Target, the protein FliT: MATLEKQLYDANRAREVLENEVFIQVWADVEQELTKAWQESPARDVEGREKIFLTLQMLRKLHKAIQSTLDSGKLAEKELQHKKTLADRARGIWPQ

Starting design, an 88-residue minibinder: DEEEEEDLSPEERFEVLLEKLLKYWEAFEDFQEFKKEVFEEEMEILEEGGNKKAVEEELEIYEMLRELFFEAMVNKLRGAVEKFLEEN

The site on FliT is almost entirely helical. It has a hydrophobic face that includes Val17, Phe23, Val26, Trp27, Val30, Met58, Leu59, Leu62 and Ile66. Around this lie the charged Arg13, Glu16, Asp29, Lys51 and Lys61, with Asn20 in a loop. The binder meets the site with its second and third helices.

All structures and outcomes here are computed predictions, not experimental measurements. Each step makes one swap in the incumbent, the best design so far, and is judged against it.

## Step 1: F34Y

Q: Would you expect F34Y to help this binder engage the target?

A: No, it is predicted to hinder engagement severely. Binder Phe34, on helix 2, nestles among target Arg13, Ala14, Val17, Ile66 and Thr69. With tyrosine, the binder cannot be placed reliably. The added hydroxyl may be too polar or bulky for this largely nonpolar pocket. Phe34 stays.

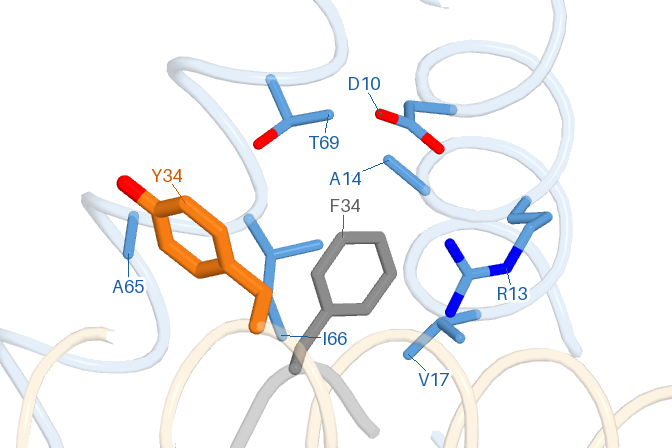
F34Y overlaid on the earlier pose, with the old side chain gray, the new one orange and target residues, including Val17 and Ile66, blue. Throughout, dashed lines are the polar contacts of just the one model drawn; a bond that most other predictions lack is treated as absent in the text.

## Step 2: F34H

Q: I'm deciding whether to order the F34H variant. Does it bind better or worse than the incumbent?

A: Far worse, by prediction. No dependable binding arrangement emerges, so the histidine's contacts are unknown. Both replacements keep a ring but add polarity, which suggests that the pocket around target Val17 and Ile66 prefers plain hydrocarbon.

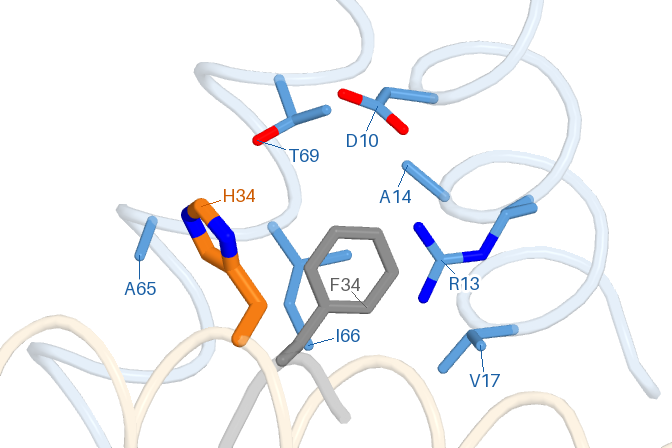
F34H overlaid on the earlier pose, among target Arg13, Ala14, Val17, Ile66 and Thr69.

## Step 3: E57L

Q: Should E57L be considered a gain-of-binding variant?

A: No, the modelled loss of binding is large. Binder Glu57, on helix 3, only grazes target Leu54. Leucine might seem a better neighbor, yet it leaves the binder's placement uncertain. So faint a contact does not explain the loss. Glu57 is kept.

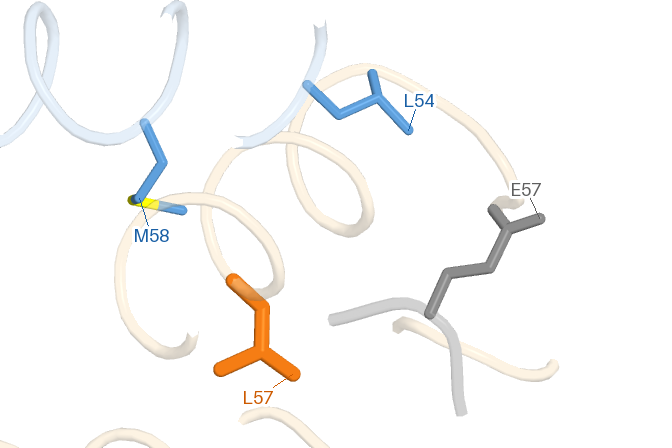
E57L overlaid on the earlier pose, near target Leu54 and Met58.

## Step 4: E42P

Q: Should E42P be avoided?

A: Yes, predicted binding drops sharply. Binder Glu42, on helix 2, forms a salt bridge with target Lys61, whereas the proline variant gives no trustworthy complex. Losing the charge pair is a plausible cause, and proline, which lacks a backbone NH, may also distort the helix.

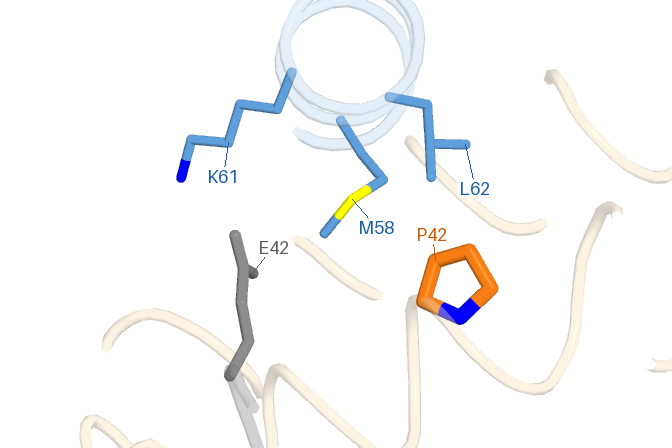
E42P overlaid on the earlier pose, beside target Met58, Lys61 and Leu62.

## Step 5: E87D

Q: If E87D were made, would you call the result a stronger or weaker binder?

A: Neither; computed binding is comparable to before. Binder position 87 lies at the end of helix 3, where neither acid keeps hold of the target. Elsewhere, binder Ala72 gains a contact with target Val26, without evident benefit. The swap is not carried forward.

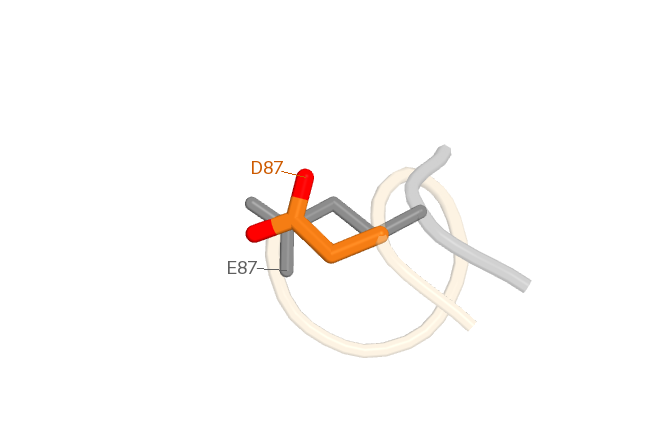
E87D, with no target residue close enough to draw.

## Step 6: A27K

Q: Would you expect A27K to help the binder engage FliT?

A: No, engagement is expected to suffer badly. Binder Ala27, on helix 2, rests against Asn20 in the target's loop. With lysine, no convincing fit is found. A space that suits a methyl group may have no room for a long, charged side chain.

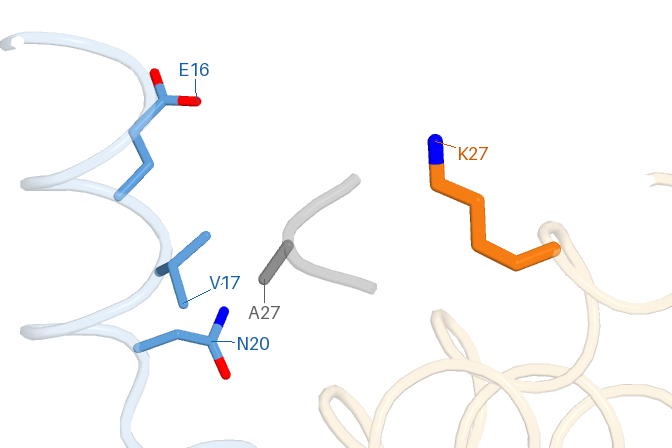
A27K overlaid on the earlier pose, facing target Glu16, Val17 and Asn20.

## Step 7: L65T

Q: I'm considering ordering L65T. Does it bind better or worse than the incumbent?

A: Worse; modelled binding falls steeply. Binder Leu65, on helix 3, lies against target Thr55 and Met58, and the threonine variant cannot be positioned with confidence. Shorter, more polar and less suited to helices, threonine probably fills this space poorly. Leu65 remains.

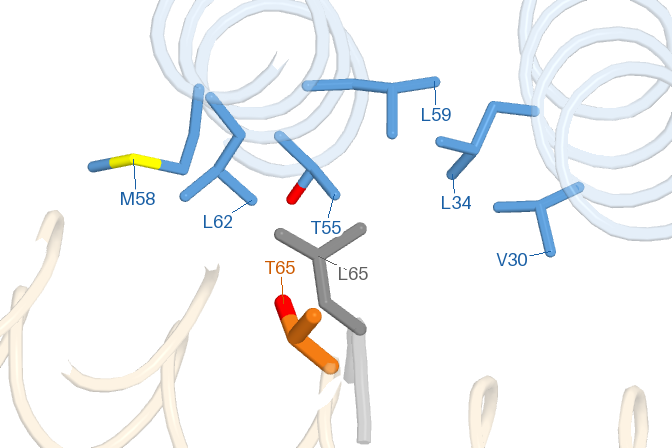
L65T overlaid on the earlier pose, with target residues including Thr55, Met58 and Leu59.

## Step 8: A27D

Q: Does A27D count as a gain-of-binding variant?

A: No, it is predicted to bind far more weakly. Alanine's contact with target Asn20 gives way to an uncertain complex. Target Glu16 might repel aspartate, but since both charges fare badly here, crowding or buried polarity is the likelier shared cause.

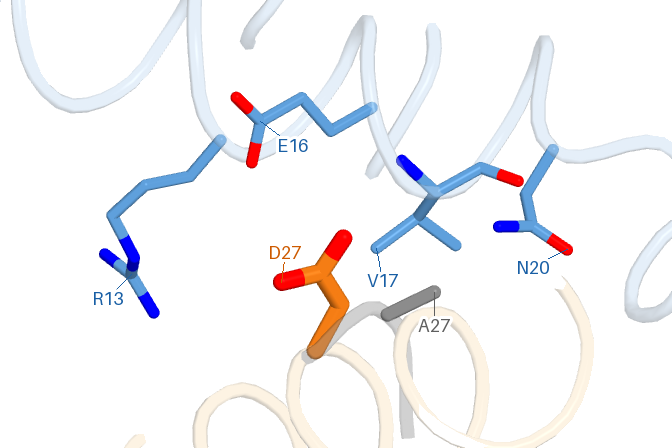
A27D overlaid on the earlier pose, near target Arg13, Glu16, Val17 and Asn20.

## Step 9: F39V

Q: Is F39V a swap to avoid?

A: Yes, computed binding drops a long way. Binder Phe39, on helix 2, presses against target Met58, which valine scarcely reaches. Binder Glu58 picks up a contact with that methionine, but apparently cannot stand in for the ring's broad nonpolar surface. Phe39 is retained.

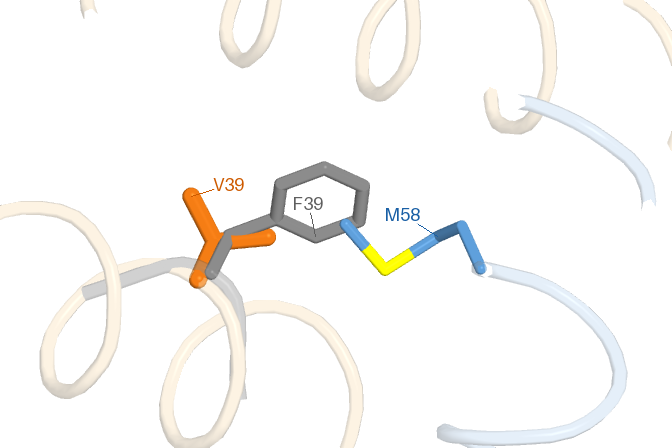
F39V beside target Met58.

## Step 10: M64G

Q: If M64G were made, would the binder be stronger or weaker?

A: Much weaker, according to the prediction. Binder Met64, on helix 3, lies along target Lys51 and Thr55. With glycine, the binding arrangement becomes doubtful, perhaps because the swap both removes that packing and loosens the helix.

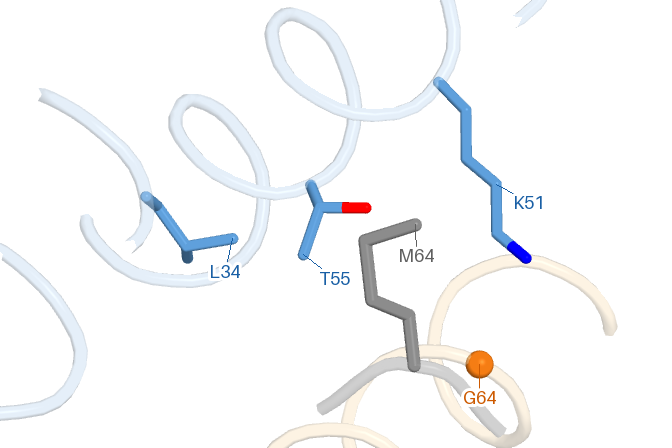
M64G with target Leu34, Lys51 and Thr55.

## Step 11: F69G

Q: Would you expect F69G to improve engagement?

A: No, it is expected to impair engagement greatly. Binder Phe69 reaches from helix 3 into a hydrophobic cluster of target Phe23, Val26, Trp27, Val30 and Leu59. The glycine variant has no reliable placement, probably because nothing is left to fill that cluster. The starting design is still the incumbent.

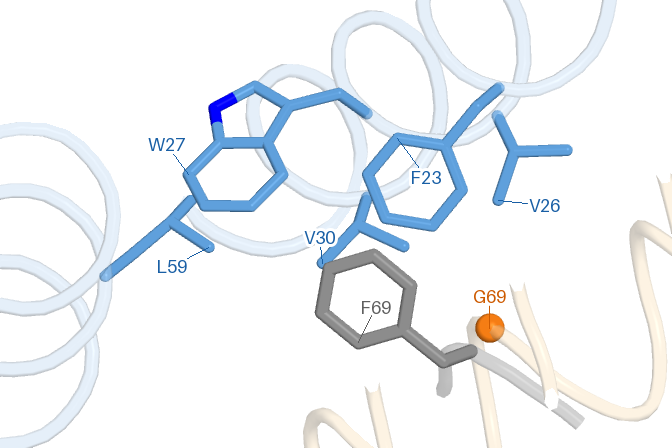
F69G overlaid on the earlier pose, among target Phe23, Val26, Trp27, Val30 and Leu59.

## Step 12: E58M

Q: I'm deciding whether to order E58M. Does it bind better or worse than the incumbent?

A: Better; predicted binding improves. Binder Glu58, on helix 3, only brushes target Met58, which happens to share its number. The new methionine settles against that target residue, while binder Leu65 loses its contact with it. A flexible, nonpolar side chain plausibly suits this patch better than a carboxylate. E58M is carried forward in the new incumbent.

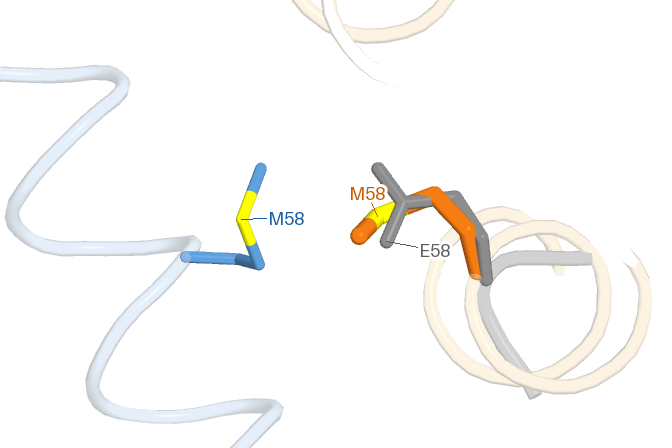
The binder's E58M swap beside target Met58.

## Step 13: F31V

Q: Should F31V be considered a gain-of-binding variant?

A: No, the computed loss is large. Binder Phe31, on helix 2, sits among target Val17, Phe23, Trp27, Leu62 and Ile66. Valine yields no well-defined complex. Although hydrophobic, it is probably too short to span this pocket. Phe31 stays.

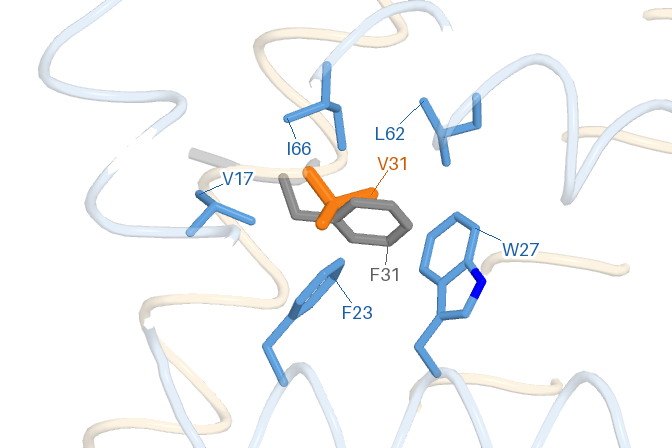
F31V among target Val17, Phe23, Trp27, Leu62 and Ile66.

## Step 14: A27N

Q: Should A27N be avoided?

A: Yes, modelled binding drops heavily. Alanine fits against target Asn20, but with asparagine the binder's position is unresolved. A neutral residue fares like lysine and aspartate, so charge alone is an unlikely cause. All three are both larger and more polar than alanine, and either property could be responsible.

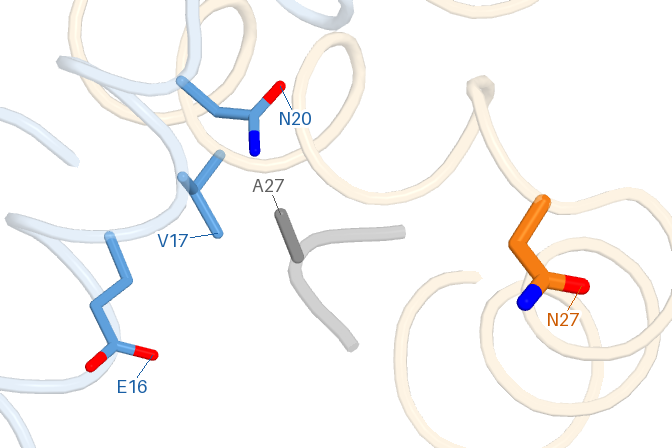
A27N overlaid on the earlier pose, facing target Glu16, Val17 and Asn20.

## Step 15: F70K

Q: If F70K were made, would you call the result stronger or weaker?

A: Neither; predicted binding is about the same. At binder position 70, on helix 3, neither phenylalanine nor lysine makes a lasting target contact. That probably explains why so drastic a swap is tolerated right beside binder Phe69. The incumbent keeps Phe70.

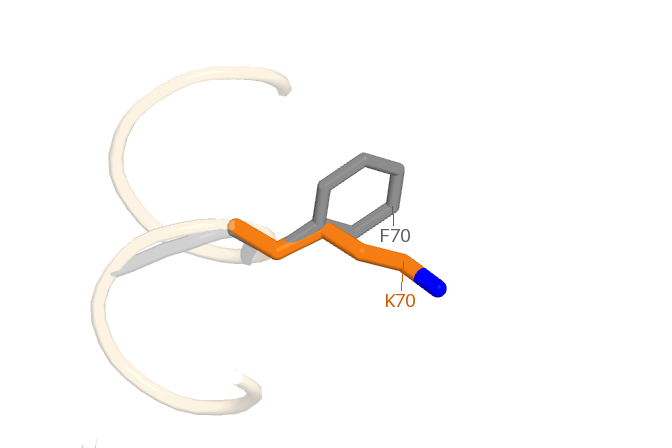
F70K, with no target residue near enough to show.

## Step 16: Y24N

Q: Would you expect Y24N to help this binder engage the target?

A: Yes, it is predicted to help. Binder Tyr24, on helix 2, leans on target Val22, Phe23 and Val26. Asparagine keeps only the Val22 contact but adds a hydrogen bond to target Asn20. Elsewhere, binder Met73 gains contact with target Val26, and binder Lys20 loses a salt bridge to target Glu21. A compact amide seems to suit the loop's edge, with the new interactions outweighing those lost. Y24N joins E58M in the incumbent.

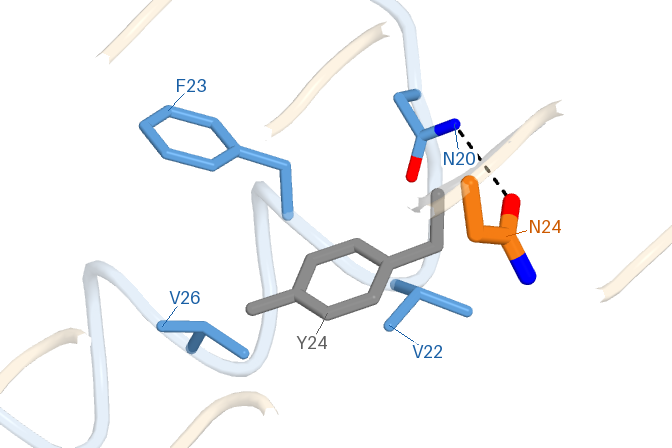
Y24N with target Asn20, Val22, Phe23 and Val26.

## Step 17: E42A

Q: I'm weighing an order for E42A. Does it bind better or worse than the incumbent?

A: Far worse, by prediction. Binder Glu42 both lies against target Lys61 and pairs with its charge, and the alanine variant has no dependable fit. Alanine favors helices, so helix damage is unlikely to account for both this result and proline's. The lost interaction with Lys61 is the more probable common cause. Glu42 stays.

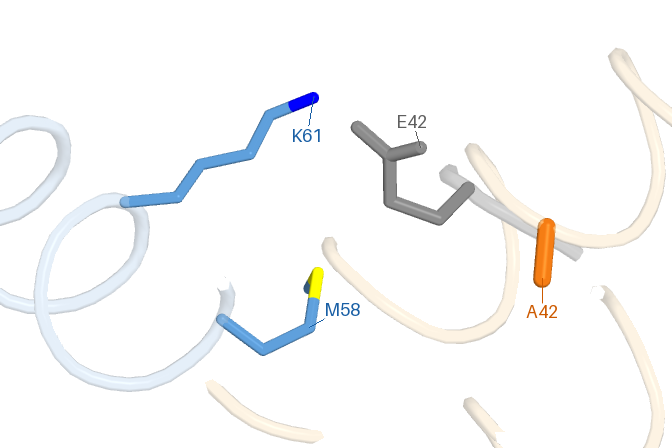
E42A overlaid on the earlier pose, beside target Met58 and Lys61.

## The best design

The best design carries E58M and Y24N. It is predicted to bind better than the start, and its interface is modelled with confidence.

Final sequence: DEEEEEDLSPEERFEVLLEKLLKNWEAFEDFQEFKKEVFEEEMEILEEGGNKKAVEEMLEIYEMLRELFFEAMVNKLRGAVEKFLEEN

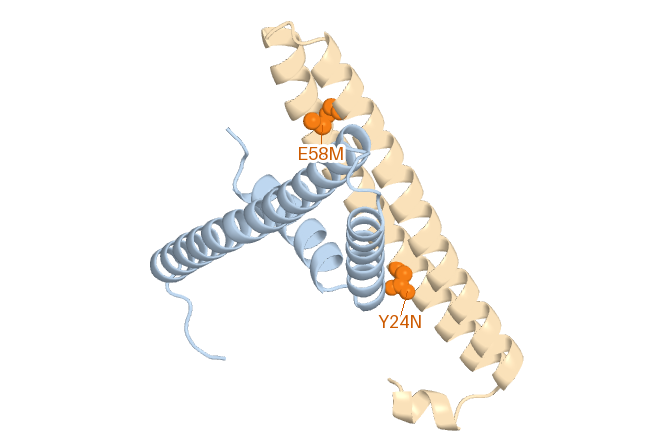
The whole final complex, with the target pale blue, the binder pale orange and the changed side chains, binder Asn24 and Met58, as orange spheres.

## What FliT wants from a binder

The predictions favor large, nonpolar side chains across the target's hydrophobic face. Binder Phe31, Phe34 and Phe69 fill its pockets, Met64 and Leu65 cover target Thr55, and binder Phe39 and Met58 both meet the target's Met58.

At the edges, they favor an acid at binder position 42 to pair with target Lys61, and two compact residues by target Asn20: alanine at 27 for a close fit and asparagine at 24 for a hydrogen bond. Binder positions 70 and 87, which lack stable target contacts, tolerate the swaps tried.

The predictions argue against shrinking the binder's hydrophobic anchors, adding polarity to the ring at 34, putting larger polar residues at 27 or removing the acid at 42. Nor do they reward hydrophobicity everywhere: methionine is preferred to glutamate at binder position 58, but next door at 57, glutamate is strongly preferred to leucine.